# Substitutions in a minibinder against a ribbon-helix-helix protein

The target is a bacterial protein containing a ribbon-helix-helix domain, and the sequence used here may be only part of the full protein.

Target sequence: MRDRRSVVRVQTGVRMEKRILQVLKALANSLDLTLGDLLEGIVLHAFEGKAPFSPGTLEKIRTLRQVYDLDLEAADSHQLTEPPAGPSRRRASRKTNARHR

Starting minibinder, 81 residues: SRIAELARRYRGKRSVEERLSSGFFIMVFFDPRTGEYHVILFNSRGNPLIHMRFKTRSALREFLREDGLSDLFRRFMRRLQ

The two are predicted to dock like this:
């Protein structure tokens, strides 16, 4: 209690590269953290210009990157794109449109 | 290590293992002493590298589904019966 701080948390959604998220979820579980706890720790360290992970944790990350084929590097940030939505994602918003396969 | 001892306790006893395309092995088992479902990733030499725990079947199922491992989950459920 004395070492803990009461905070307000909110829920929001983000779109994130699939393999990055896979690594984050597996890492969080392996460390006995929620995904939110892990992300908060990373972000706070980044805000202070500090490295967020111990060498041991970085070894786990290296393993998980290999498992999920996460070959993206920091230099790839802001350079990522998504392919257009395919025909298999048919929704009501397309009921009047020509198909574009 | 303690993770390796846990794996040895349950290997071949209502557990499943699979080699991943990455070359790692994944083992899935239930520990009735804690009531948790376990996932361990091993390197090719059998050393445990990553240990994950799930409190419910649903959490384990969703994790494996997202990784394209729904067949592994179904095999695991049959080994528990």
């Amino acid at each position: 209690m004395r070492d803990r701080r009461s905070v307000v948390r909110v829920q929001t959604g983000v779109r994130m590269e699939k393999r990055i998220l896979q690594v984050l979820k597996a890492l969080a579980n392996s460390l006995d953290l929620t995904l939110g706890d892990l992300l908060e720790g990373i972000v706070l360290h980044a805000f202070e210009g500090k490295a967020p992970f111990s060498p041991g944790t970085l070894e786990k990350i290296r393993t998980l990157r290999q498992v999920y084929d996460l070959d993206l590097e920091a230099a790839d940030s802001h350079q990522l794109t998504e392919p257009p939505a395919g025909p298999s994602r048919r929704r009501a918003s397309r009921k009047t449109n020509a198909r574009h396969r | 290590s303690r993770i390796a001892e846990l794996a040895r306790r349950y290997r071949g006893k209502r557990s499943v293992e699979e080699r991943l395309s990455s070359g790692f092995f994944i083992m899935v088992f239930f520990d009735p002493r804690t009531g948790e479902y376990h996932v361990i990733l091993f390197n090719s030499r059998g050393n445990p590298l990553i240990h994950m725990r799930f409190k419910t079947r649903s959490a384990l199922r969703e994790f494996l589904r997202e990784d394209g491992l729904s067949d592994l989950f179904r095999r695991f459920m049959r080994r528990l019966q």

The site is largely helical. One stretch of the target presents K18, Q22, K25, A26, N29 and S30, followed by D32 in a loop. Another presents E59, K60, T63, L64, Q66, V67 and Y68.

The binder lays its fourth strand, including L49, I50, M52 and R53, across both stretches. Its S22, F24 and L41 gather around target V67, while E66 and D67 on its second helix reach target K25 and Y68. All structures and binding changes here are computed rather than measured, reflecting how a structure prediction model rates each interface. Each variant is compared with its parent, the best design up to that point.

## S22E, I50Y and E66D

This variant comes out far behind the starting design in the prediction. In the parent, loop residue S22 rests against target V67, I50 sits on target K60, T63 and L64, and E66 forms a salt bridge with target K25. The variant cannot be placed reliably, so its contacts are unknown. Added charge, a bulky ring or a shorter acid could each be responsible.

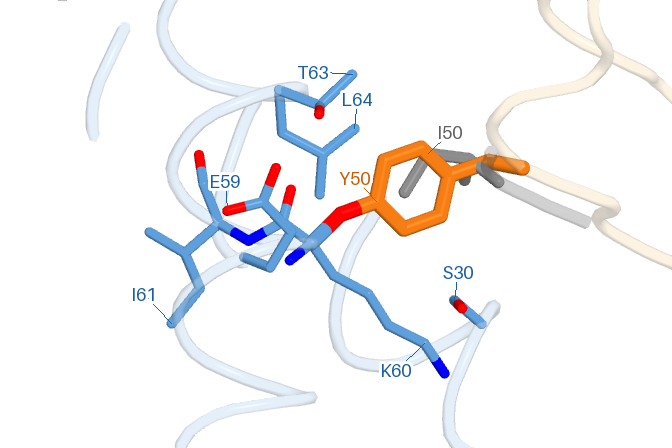
Binder I50Y near target K60, T63 and L64, with the old side chain in gray, the new one in orange and target residues in blue. Here and below, any dashes link polar atoms that lie close in one sampled model; the discussion ignores those that don't recur across predictions.

## I50V

With I50V alone, predicted binding is reduced. Valine still meets target K60, T63 and L64, and binder H51 gains a backbone hydrogen bond to target S30. Valine keeps isoleucine's branched shape but has one carbon fewer, so it probably fills the same space less completely.

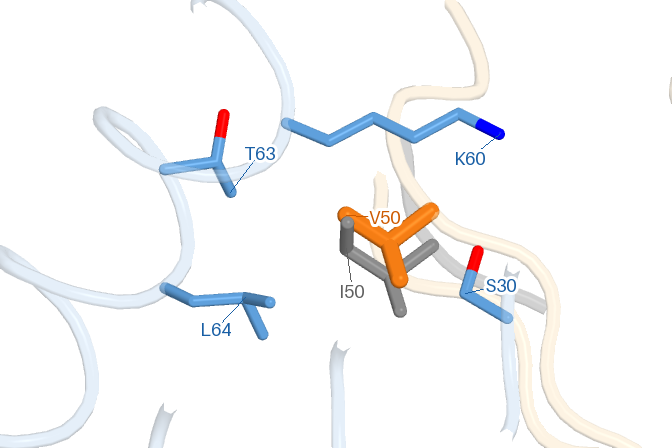
Binder I50V with target S30, K60, T63 and L64.

## R53L

The calculation disfavors R53L. The binder's backbone hydrogen bond to target N29 survives, but leucine cannot replace arginine's salt bridge with target D32. A hydrophobic side chain is plausibly a poor neighbor for this acidic loop residue.

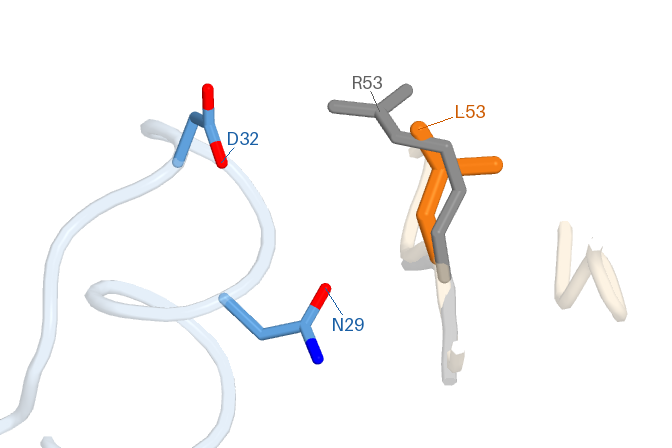
Binder R53L beside target N29 and D32.

## I50V, F63M and D67Y

Together, these substitutions rank worse than the parent. Binder V50 keeps isoleucine's partners, again with a hydrogen bond from binder H51 to target S30, and M63 only grazes target Y68, as F63 does. Binder Y67 trades aspartate's hydrogen bond to target Y68 for one to the backbone of target V67, and lies against both residues. Elsewhere, binder F24 loses target V67, and E66 loses its salt bridge. Since I50V is unfavorable alone, the cost of the helix substitutions is unclear.

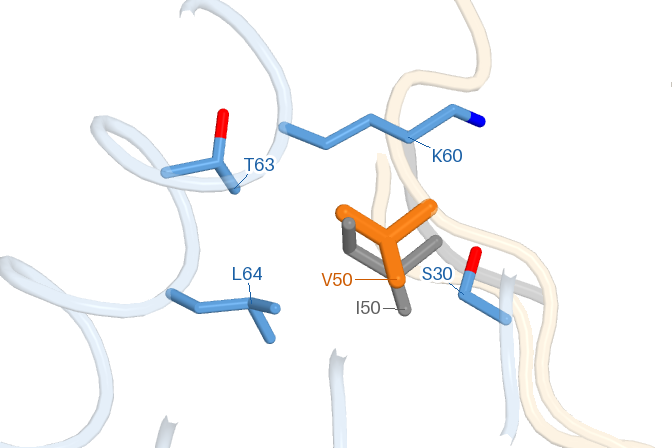
The binder's I50V substitution among target S30, K60, T63 and L64.

## M52S

M52S is expected to give a much weaker binder. The parent's methionine extends from the fourth strand onto target A26 and N29, whereas with serine the model finds no dependable arrangement. The small target alanine likely leaves room for a long nonpolar side chain, which serine cannot supply.

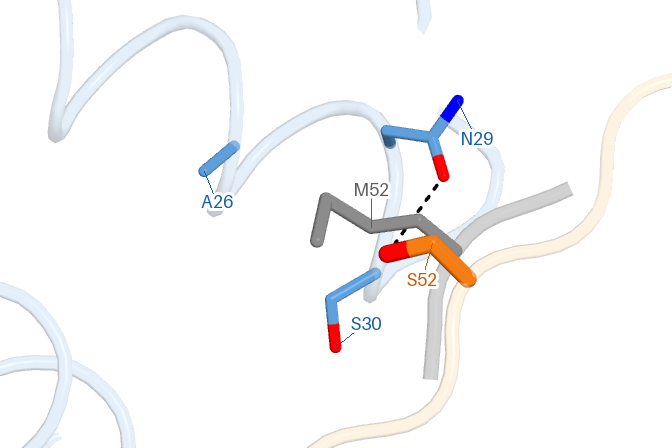
Binder M52S with target A26, N29 and S30.

## L41K, I50T and E66L

Predicted binding is greatly reduced with this set, and the binder's placement becomes uncertain. Lysine brings charge to the third strand where L41 meets target V67, threonine brings a hydroxyl toward target L64, and leucine removes the acid paired with target K25. Each looks chemically mismatched, but their effects cannot be separated.

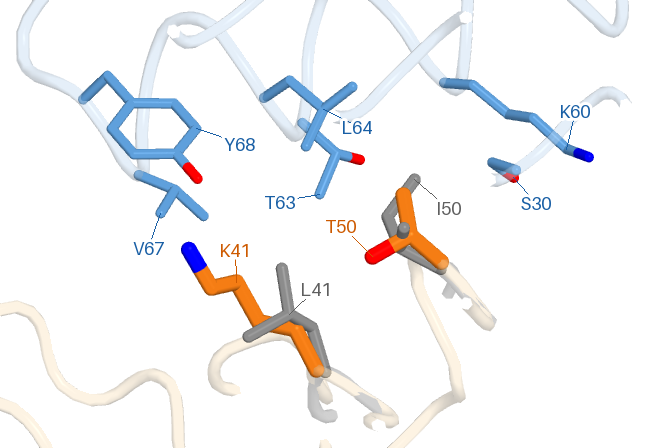
Binder I50T and L41K, overlaid on the parent's pose, with target K60, T63, L64, V67 and Y68.

## M52A

M52A ranks far worse than the parent. No trustworthy complex emerges once methionine's contact with target A26 and N29 is cut away. Alanine is nonpolar yet fares like serine, which suggests that the main problem in both is lost reach and volume.

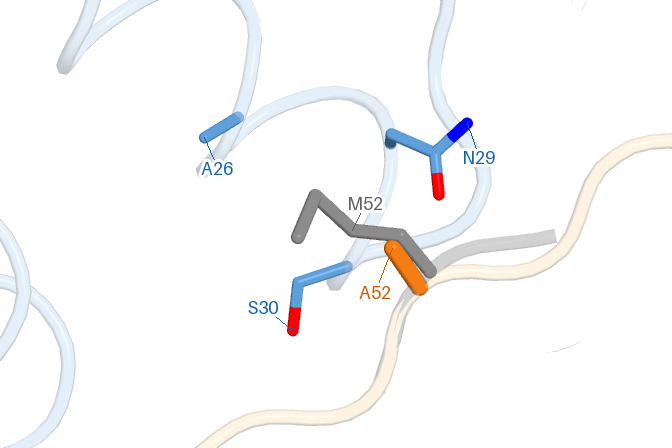
Binder M52A opposite target A26, N29 and S30.

## I50Q

The calculation strongly disfavors I50Q. Isoleucine's fit against target K60, T63 and L64 gives way to an unresolved binding mode. Lysine and threonine have nonpolar carbons as well as polar groups, so alongside leucine they can form a hydrophobic surface. Glutamine's amide probably suits it poorly, which would explain a larger penalty than valine's.

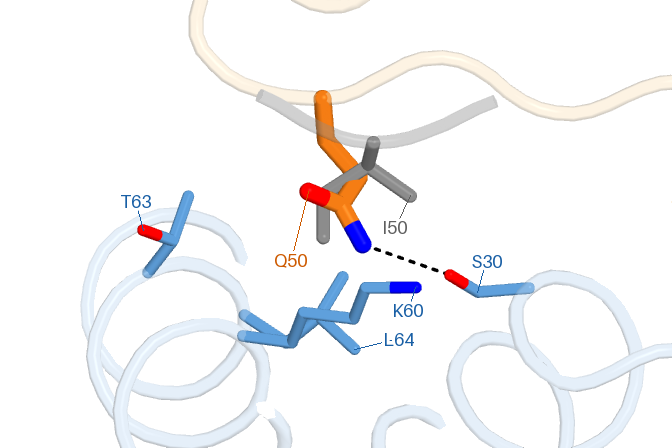
Binder I50Q near target S30, K60, T63 and L64.

## F54Q

F54Q comes out behind in the prediction. At this position on the binder's fourth strand, both side chains only brush target N29, so the contacts do not explain the result. The ring may help support the binder's own fold.

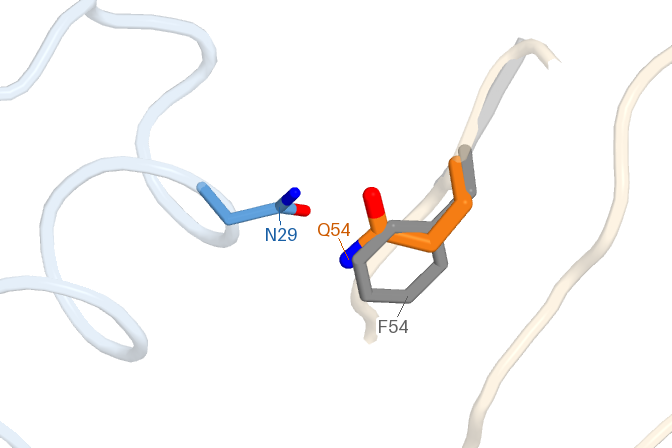
Binder F54Q beside target N29, with the parent overlaid on the variant's pose.

## F63V

A weaker binder is expected from F63V. The parent's phenylalanine, on the second helix, makes marginal contact with target Y68, while valine makes no lasting contact. Binder E66 loses its salt bridge with target K25, although H51 gains the backbone hydrogen bond to target S30. These remote changes suggest that the ring helps position the helix.

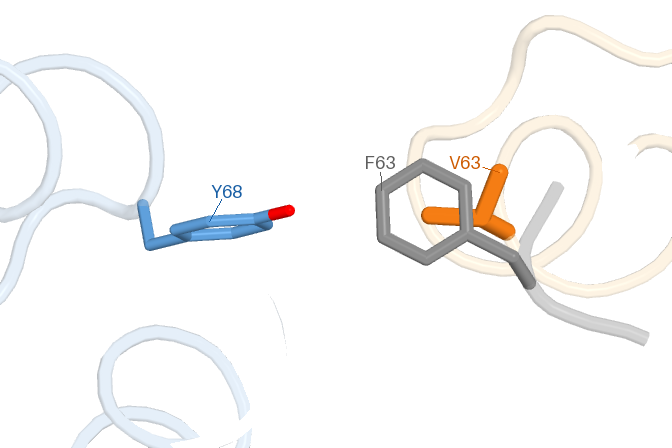
Binder F63V with target Y68.

## L20K, I50V and F63Y

This combination ranks far worse. On the binder's first strand, K20 gives up leucine's faint contact with target V67, while V50 keeps its usual partners. Binder Y63 now presses against target Y68, but D67 loses its hydrogen bond to that residue. New contacts from binder L49 to target E59 and H51 to target S30 do not compensate. The drop exceeds that of I50V alone, pointing to a further cost from L20K, F63Y or the combination.

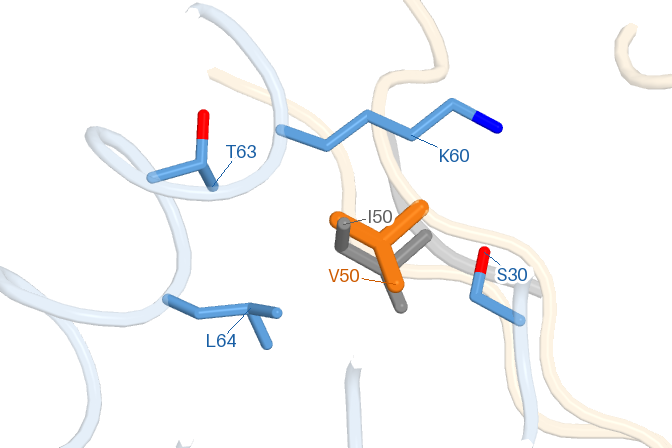
Target S30, K60, T63 and L64 around binder I50V.

## L41Y

Predicted binding is improved by L41Y, and this variant becomes the parent. From the binder's third strand, leucine reaches only target V67. Tyrosine keeps that contact, extends to target L64 and hydrogen-bonds to target Y68. The gain plausibly comes from matching a mixed surface, with the ring covering nonpolar side chains and the hydroxyl finding a polar partner.

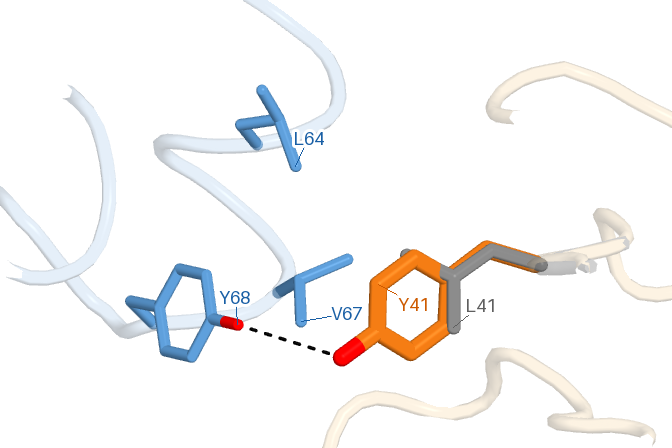
Binder L41Y with target L64, V67 and Y68.

## I50M, R53V and F63Y

The prediction puts this variant far behind its new parent, with no reliable placement on the target. Methionine changes the shape facing target K60, T63 and L64, valine removes the charge paired with target D32, and tyrosine adds a hydroxyl near target Y68. All three binder positions are sensitive to single substitutions, so none can be singled out.

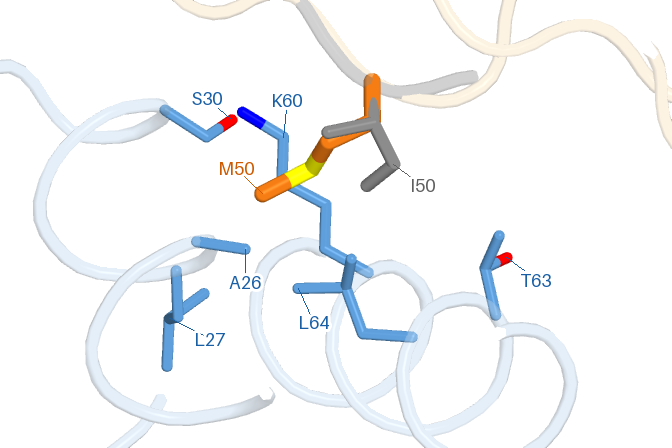
Binder I50M, overlaid on the parent's pose, with target A26, L27, S30, K60, T63 and L64.

## L20Y, R53L and F63I

These substitutions are heavily disfavored by the calculation, which leaves the complex unresolved. R53L is already unfavorable alone, where it removes the salt bridge to target D32. Binder L20 and F63 only skim target V67 and Y68 respectively, so any added cost may arise from packing within the binder.

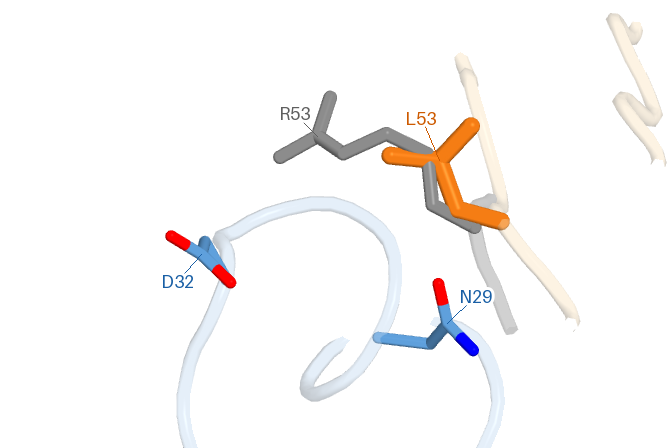
Binder R53L near target N29 and D32.

## S21P, L49K and E66D

This variant comes out ahead in the prediction, and all three substitutions join L41Y in the parent. Binder position 21 makes no persistent target contact as serine or proline, K49 lies on target T63 as leucine does, and D66 retains the salt bridge with target K25. The contacts therefore leave the gain unexplained. Proline may stiffen its loop, and lysine may suit a partly exposed position, but no substitution here is tested alone.

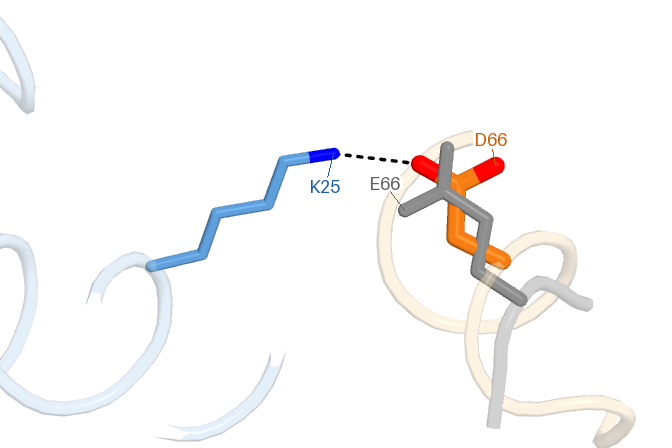
Binder E66D beside target K25.

## S22L, F24L and I50L

A much weaker binder is expected from this set, and the model cannot settle how it docks. S22L adds bulk beside target V67, F24L removes the second-strand ring spanning target T63, Q66 and V67, and I50L shifts the branch point facing target K60, T63 and L64. Every new side chain is hydrophobic, suggesting that shape also matters somewhere in this patch.

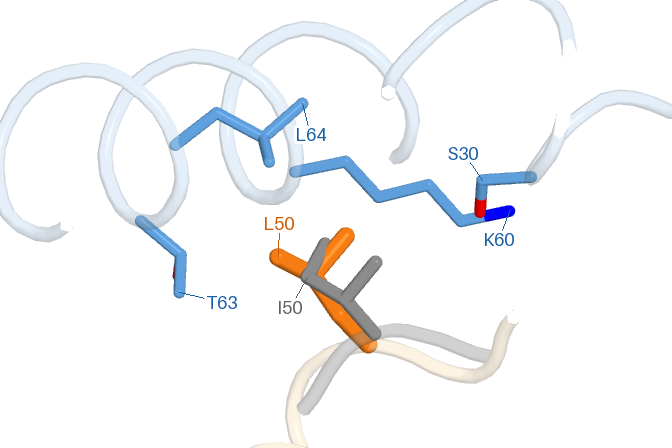
Binder I50L with target S30, K60, T63 and L64.

## M27F, E36L and R53K

Predicted binding is essentially unchanged, and the parent is kept. Binder positions 27 and 36, on the second and third strands, have no consistent target contact before or after. K53 preserves the backbone hydrogen bond to target N29 but lacks the salt bridge with target D32. That bridge may be dispensable when a long, positive side chain remains, unless the other substitutions mask a loss.

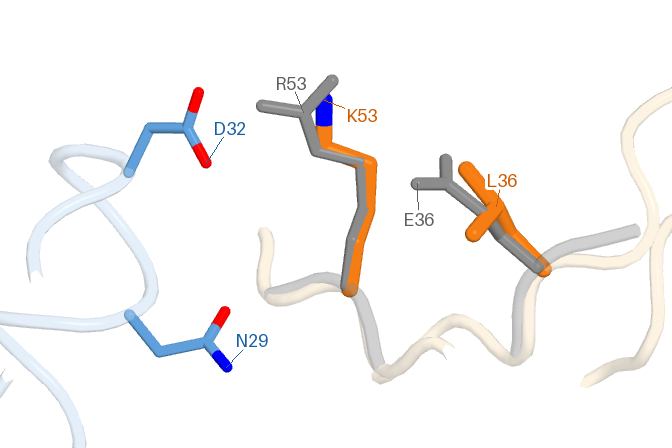
Binder R53K and E36L with target N29 and D32.

## The resulting design

The best design carries S21P, L41Y, L49K and E66D, and it ranks far better than the start, with a confidently predicted interface.

Final sequence: SRIAELARRYRGKRSVEERLPSGFFIMVFFDPRTGEYHVIYFNSRGNPKIHMRFKTRSALREFLRDDGLSDLFRRFMRRLQ

Beyond the contacts added by Y41, binder M52 now also meets target S30, F54 rests on target N29, and D67 hydrogen-bonds to target Q22 as well as Y68.

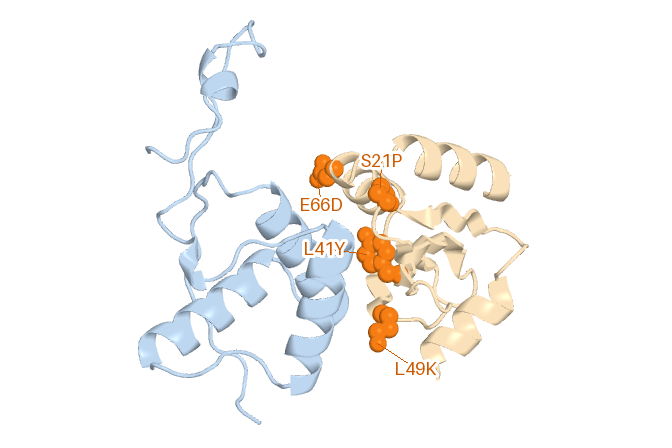
The whole final complex, with the target in pale blue, the binder in pale orange and side chains that differ from the start as orange spheres.

## What this target wants from a binder

The predictions favor well-fitted hydrophobic side chains on the binder's fourth strand: isoleucine at 50 against target K60, T63 and L64, and methionine at 52 over target A26 and N29. They also favor tyrosine at binder position 41, covering target L64 and V67 while hydrogen-bonding to Y68. This is the only gain traced to a single substitution. Binder S22 and F24 complete the patch around target V67, though neither is tested alone.

Around this center, the best-ranked design uses polar partners: an acid at binder position 66 for target K25, aspartate at 67 for target Q22 and Y68, and arginine at 53 near target D32, where lysine may also serve. Binder P21, K49 and D66 are favored as a group.

The predictions argue against shrinking binder positions 50 or 52, making 50 polar, or putting leucine at 53. They also favor keeping binder F54 and F63, whose replacements rank worse even though both rings start with very little target contact.